# Nanobody substitutions at the surface of BgtE-5845

BgtE-5845 is a protein of the powdery mildew fungus Blumeria graminis, and the sequence used here may be just one domain of it. All structures and binding outcomes below are computational estimates, and none has been measured.

Target: MRPFQLLSAIAVFNSLKIVAGESYWDCKGIPILFRTVHAAVELAFTSQPGSISGYPSICRTTPLRTGPDERRQFPLTDTGARWQGGGITYYVEATRDKRHCEVFGTAGGVYKCTLVLRD

Starting nanobody: QVQLVESGGGLVQPGGSLRLSCAASRSVSSFYNLGWYRQAPGKERESVASHIIDGSKYYADSVKGRFTISRDNAKNTVYLQMNSLKPEDTAVYYCTTSLGGGSEESWGQGTQVTVSS

Numbering runs sequentially along each chain, without an antibody scheme. The target site combines a largely hydrophobic patch (Trp25, Phe34, His38, Leu115) with a charged loop (Arg96 to Arg99) and the following strand (His100 to Glu102). The nanobody meets it with framework residues and all three binding loops, CDR1 to CDR3. Each mutant carries binder substitutions, chosen by a script, and is compared with the best design so far.

## Ser30Gly+Tyr32Val+Ile52Val+Tyr58Gln

The predicted outcome of this mutant is a large loss of affinity, with no reliable pose. Binder Tyr32 had filled the hydrophobic patch and hydrogen-bonded to target His38, while binder Tyr58 lay against target Arg96 and Asp97. Removing both rings plausibly costs more than changing the marginal positions 30 and 52.

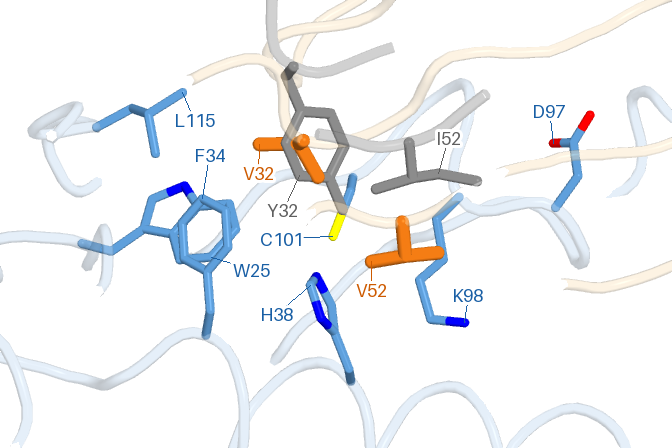
Tyr32Val and Ile52Val near target Trp25, Phe34, His38 and Lys98, with old side chains gray, new ones orange and target residues blue. These views use one predicted model apiece and draw its polar contacts as dashes; the text counts only contacts that most of the models share.

## Leu34Arg+Gly35Tyr+Ser98Thr

According to the model, these substitutions likely diminish binding greatly, leaving no dependable pose. All three lie near target Arg99, whose backbone was hydrogen-bonded to binder Ser98. Added bulk and positive charge may crowd or repel that arginine.

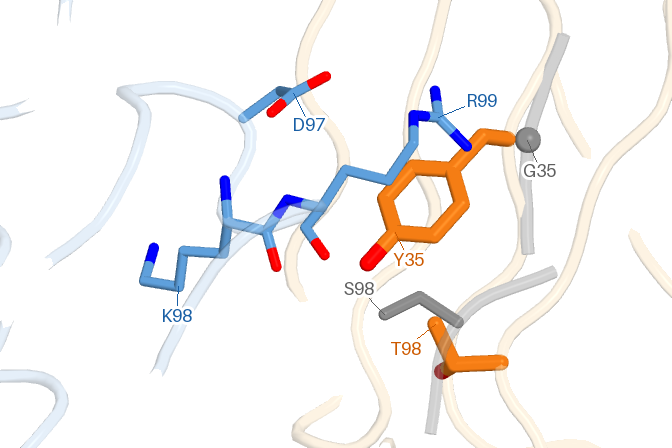
Gly35Tyr and Ser98Thr, laid onto the earlier pose, beside target Asp97, Lys98 and Arg99.

## Tyr32Trp+Gly101Trp+Gly102Gln

This combination likely strongly disfavors complex formation, and no credible pose emerges. Tryptophan keeps binder position 32 aromatic but lacks the tyrosine hydroxyl. Larger residues may also constrain CDR3, where the Gly101 backbone had bonded to target Lys112.

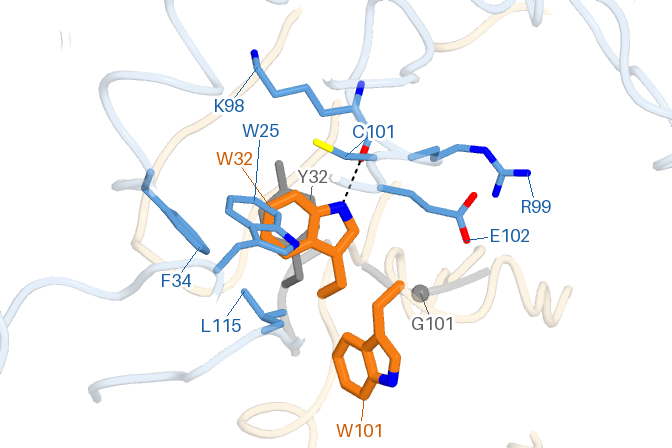
Tyr32Trp and Gly101Trp with target Trp25, Phe34, Arg99 and Glu102.

## Gly35Glu+Gly101Glu

Given these two glutamates, predicted binding drops sharply and the pose becomes uncertain. The binder glycines had been near target Arg99 and Lys112, so complementary charge is apparently not enough. Framework-adjacent position 35 may have little room for a side chain.

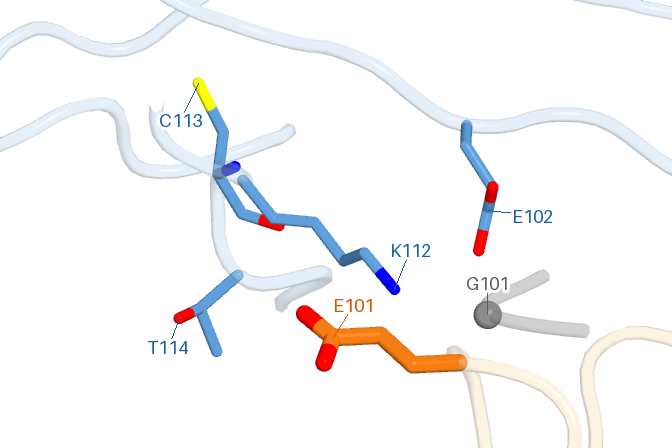
Gly101Glu near target Glu102 and Lys112.

## Leu99Lys+Glu105Asp

With this pair in place, the binder is predicted to outbind the starting design. Binder Glu105 only brushed target Arg99, whereas the shorter aspartate packs against it and forms a salt bridge. The backbones of binder Thr97 and Gly100 also gain hydrogen bonds, to target Arg99 and Cys101 respectively. Binder position 99 still merely grazes target Leu115, so the aspartate is the likelier contributor. Both substitutions are kept.

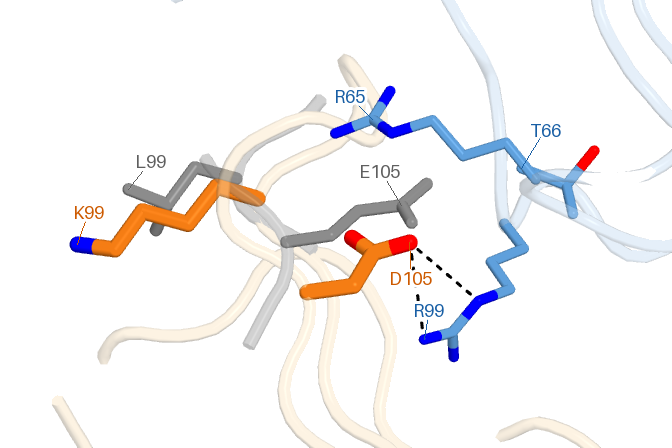
Glu105Asp and Leu99Lys, with target Arg65, Thr66 and Arg99.

## Asn33Ser+Ile52Val+Gly101Ser+Gly102Pro

For this mutant, the predicted outcome is a gain of affinity. Binder Ser33 bonds to the target backbone at Arg99, where asparagine had bonded at Asp97 and Lys98, and Val52 preserves packing on target Lys98. In CDR3, Ser101 adds hydrogen bonds to target Glu102 and Lys112, while Pro102 and Asp105 settle against target His100. Proline may also stiffen this glycine-rich loop. All four are carried forward.

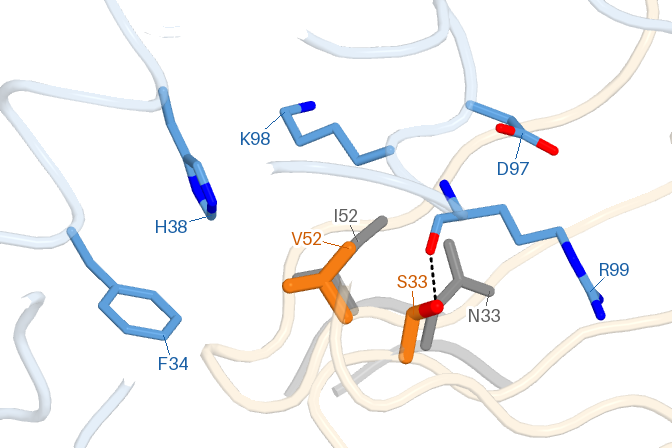
Asn33Ser and Ile52Val beside target Asp97, Lys98 and Arg99.

## Tyr32Leu+Thr96Val+Thr97Asn+Gly100Pro

The model suggests that this set greatly weakens binding, and it finds no reliable pose. Besides losing the Tyr32 ring, the binder loses the Thr96 hydroxyl that could bond to target Arg99. Proline at binder position 100 also lacks an amide hydrogen, which may break the backbone pairing with target Cys101.

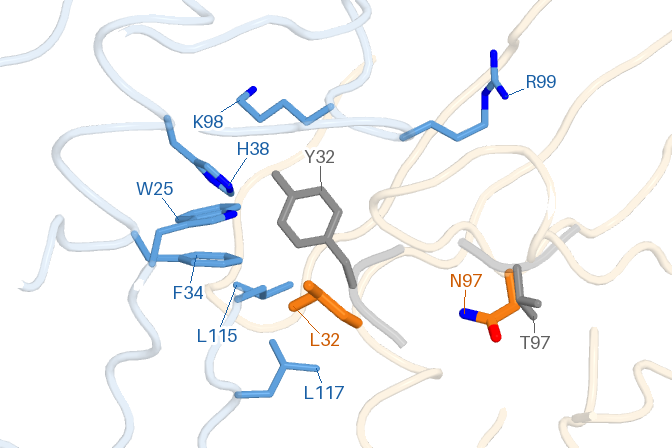
Tyr32Leu and Thr97Asn with target Trp25, Phe34, His38 and Arg99.

## Tyr32Gly+Ser101His+Asp105Glu

These substitutions likely disfavor complex formation by a wide margin. Binder Gly32 leaves the hydrophobic patch empty, and His101 packs on target Glu102 without the serine's hydrogen bonds. Binder Glu105 forms salt bridges with target Arg65 and Arg99, which apparently cannot compensate.

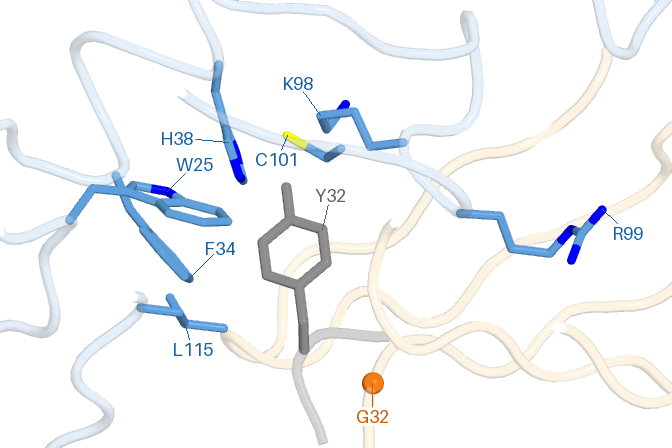
Tyr32Gly facing target Trp25, Phe34, His38 and Leu115.

## Tyr32Lys+Pro102Arg+Asp105Tyr

Computed binding falls steeply with this mutant, which has no trustworthy pose. The binder trades its patch-filling ring for a charge and loses the acid that paired with target Arg99. Two new cations probably suit this basic site poorly.

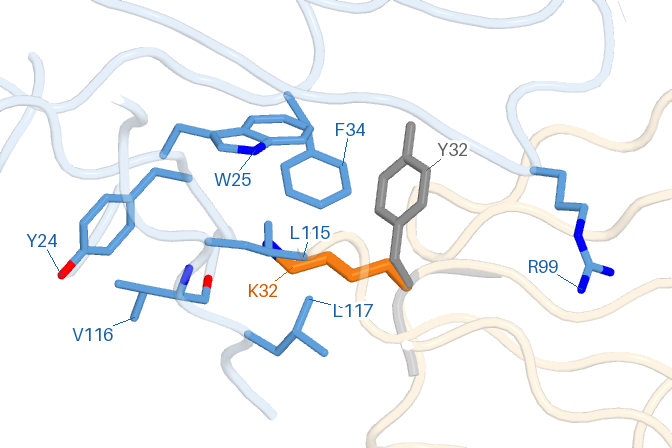
Tyr32Lys, laid onto the earlier pose, near target Trp25, Phe34 and Leu115.

## Ile53Val+Lys57Thr+Glu104Ser

Carrying these substitutions, the binder appears in the model to outbind the best design so far. Binder Val53 retains packing on target Phe34, and Ser104, like the glutamate before it, makes no lasting contact. Binder Thr57 gains a backbone hydrogen bond to target Lys98, perhaps helped by the removal of a like charge. All three are retained.

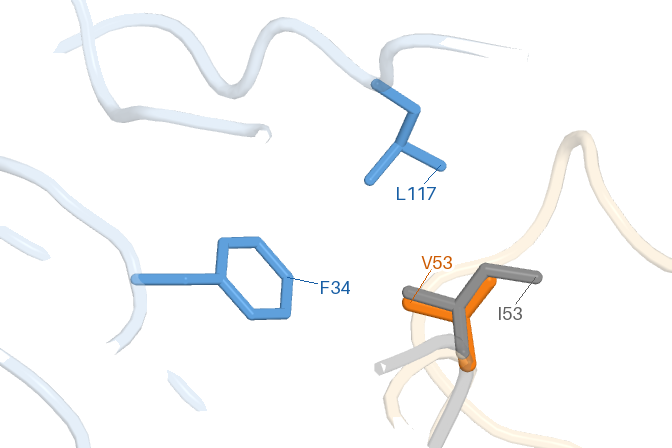
Ile53Val beside target Phe34 and Leu117.

## Val28Leu+Val52Leu+Thr57Leu

A loss of affinity is predicted for these three leucines. Binder position 28 stays off the interface and Leu52 still packs on target Lys98, but Leu57 loses the backbone bond to that lysine. Binder Ser50 also releases the target Asp97 backbone, suggesting that bulkier residues shift CDR2.

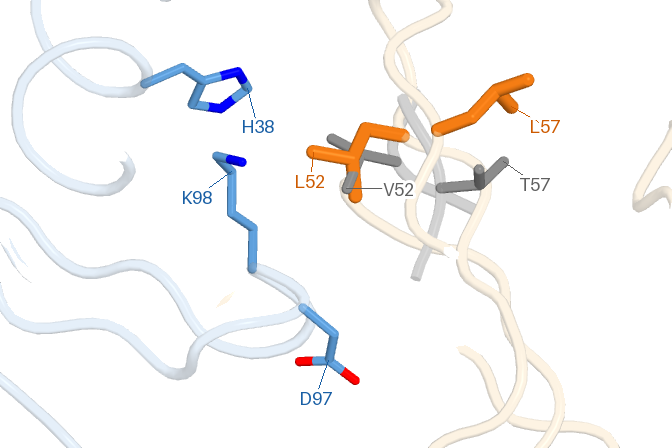
Val52Leu and Thr57Leu near target His38, Asp97 and Lys98.

## Phe31Asp+Lys99Leu

From what the model says, this pair likely diminishes binding. Binder positions 31 and 99 lose only faint contacts with target Leu117 and Leu115, which explain little. The effect may be indirect, since binder Tyr32 stops packing on target His38.

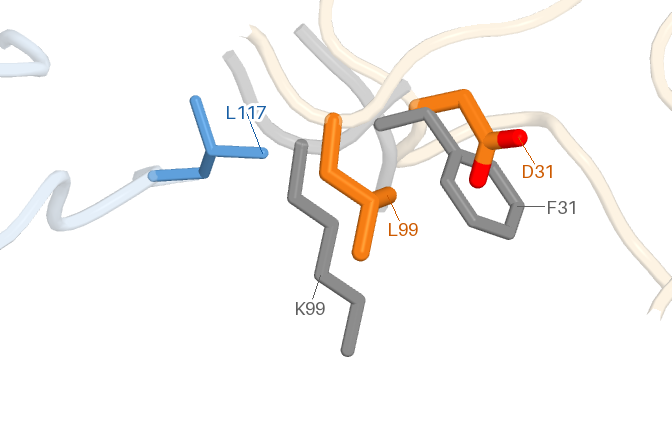
Lys99Leu and Phe31Asp, with target Leu117.

## Ser33Asn+Val52Leu+Ser56Thr+Thr57Leu

This mutant likely disfavors complex formation. Binder Asn33 returns to the target backbone at Asp97 and Lys98, and Thr56 makes only glancing contact. As in the earlier mutant with Leu52 and Leu57, the hydrogen bonds from binder positions 50 and 57 disappear, casting suspicion on that shared pair.

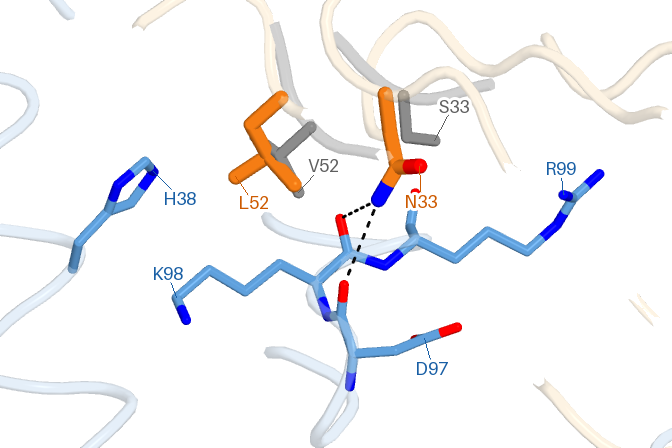
Ser33Asn and Val52Leu beside target Asp97, Lys98 and Arg99.

## Phe31Met+Ser33Asp+Asp105Glu

Predicted binding drops markedly given these substitutions. Binder Met31 remains peripheral, and Asp33 exchanges a bond to the target Arg99 backbone for a salt bridge with that residue. Binder Glu105 abandons target Arg99 and His100 for Arg65. The placement of an acid thus seems to matter more than total charge.

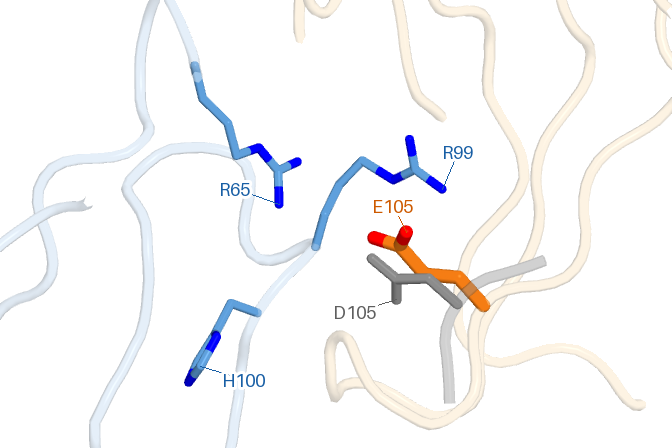
Asp105Glu among target Arg65, Arg99 and His100.

## Ser30Met+Thr57Tyr+Tyr58Asn+Ser101Lys

With this set in place, the binder is expected to fall far short of the best design so far. Binder Tyr57 loses the bond to target Lys98, and Asn58 contacts only target Asp97, where the ring had spanned Arg96 to Lys98. Binder Tyr37, Ser47 and Ser50 all lose contacts with that aspartate. Binder Lys101 also approaches target Lys112, a probable repulsion.

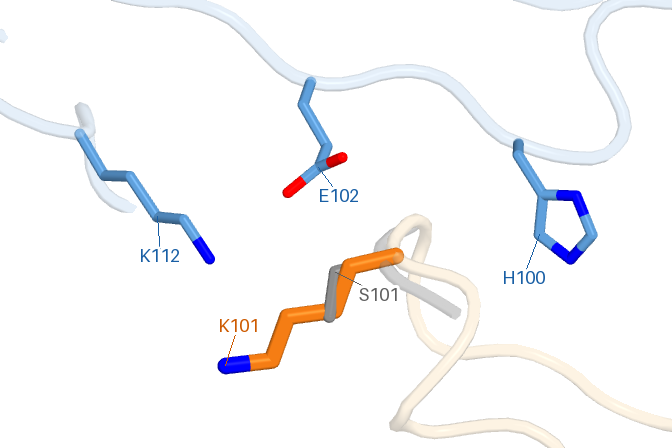
Ser101Lys near target His100, Glu102 and Lys112.

## Ser29Gly+Asp54Gly+Ser56Glu+Ser98Thr

Here the predicted outcome is a large loss of affinity. Binder Gly54 gives up packing on target Phe34 and a hydrogen bond to His38. Binder Glu56 takes up a bond to that histidine and pairs with target Lys98, yet binder Ser33, Ser50 and Val52 lose contacts with the charged loop. The relocated acid seems a poor substitute, although the other two substitutions may contribute.

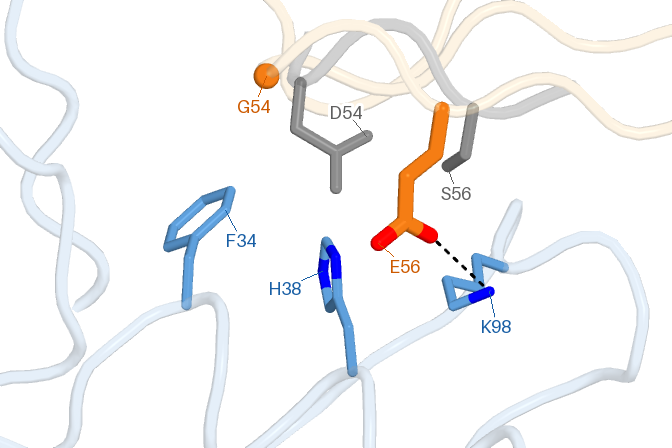
Ser56Glu and Asp54Gly with target Phe34, His38 and Lys98.

## Tyr32Pro+Ser33Gly+Ser50Lys

The model indicates that these substitutions greatly diminish binding and change the pose. Binder Pro32 reaches only target Ser23 and Phe34, Gly33 leaves target Arg99, and Lys50 pairs with target Asp119 instead of bonding to Asp97. Losing these anchors together probably lets the nanobody slide.

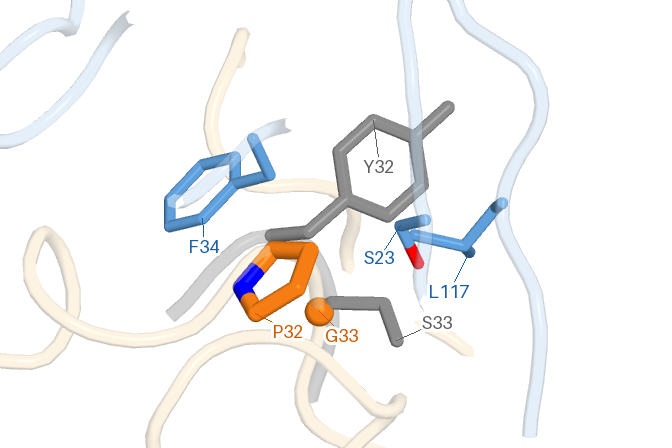
Tyr32Pro and Ser33Gly, with the old binder laid onto the mutant's pose, near target Ser23, Phe34 and Leu117.

## Thr57Ile+Thr96Glu+Pro102Ala

This combination likely makes complex formation much less favorable. Binder Glu96 gains a salt bridge with target Arg99 while binder Asp105 loses its own, suggesting competition. Binder Ala102 still packs on target His100, but Ile57 detaches from target Lys98, and the framework loses its hold on target Asp97.

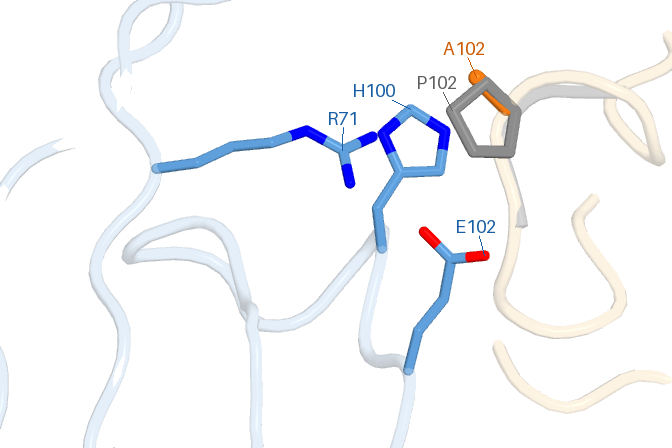
Pro102Ala beside target Arg71, His100 and Glu102.

## Ser30Arg+Leu34Val

Predicted binding stays about level with this pair. Binder position 30 still only skims target Leu117, and position 34 makes no stable contact, which may explain the tolerance. Binder Arg45 and Trp107 gain contacts with target Arg65 without evident benefit, and the pair is not kept.

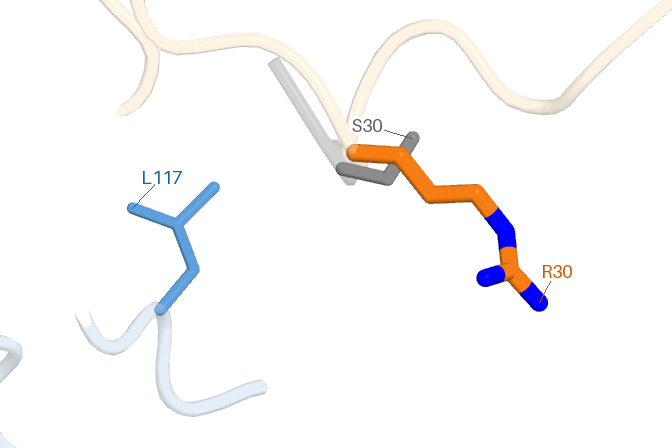
Ser30Arg near target Leu117.

## The resulting design and the target's preferences

The best design overall carries Asn33Ser+Ile52Val+Ile53Val+Lys57Thr+Leu99Lys+Gly101Ser+Gly102Pro+Glu104Ser+Glu105Asp. It has a confidently modelled interface and is predicted to bind far better than the starting nanobody.

Final nanobody: QVQLVESGGGLVQPGGSLRLSCAASRSVSSFYSLGWYRQAPGKERESVASHVVDGSTYYADSVKGRFTISRDNAKNTVYLQMNSLKPEDTAVYYCTTSKGSPSSDSWGQGTQVTVSS

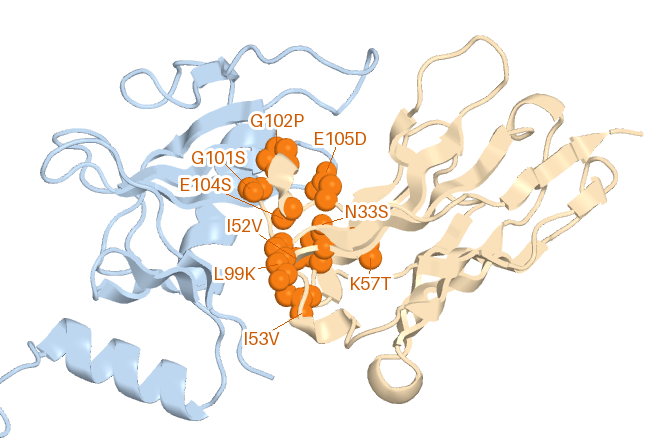
The final complex, with the target pale blue, the binder pale orange and the side chains that differ from the start as orange spheres.

Because substitutions always came in groups, preferences at single positions remain inferences. The predictions favor tyrosine at binder position 32 to cover the hydrophobic patch, with Val53 and Asp54 against target Phe34 and the aspartate bonded to His38. Every mutant replacing Tyr32 fares far worse.

Around target Arg99, they favor small hydroxyl residues at binder positions 33 and 96 and a short acid at 105. Target Asp97 is best met by the hydrogen bonds of binder Tyr37, Ser47 and Ser50, and target Lys98 by compact Val52 and Thr57 alongside aromatic Tyr58. In CDR3, glycine at 100 pairs with the target backbone, while Ser101 and Pro102 rest on target Glu102 and His100.

The predictions disfavor bulk at binder positions 35, 57 and 101, positive charge near target Arg99 or Lys112, and extra acids that win a salt bridge at the expense of established contacts.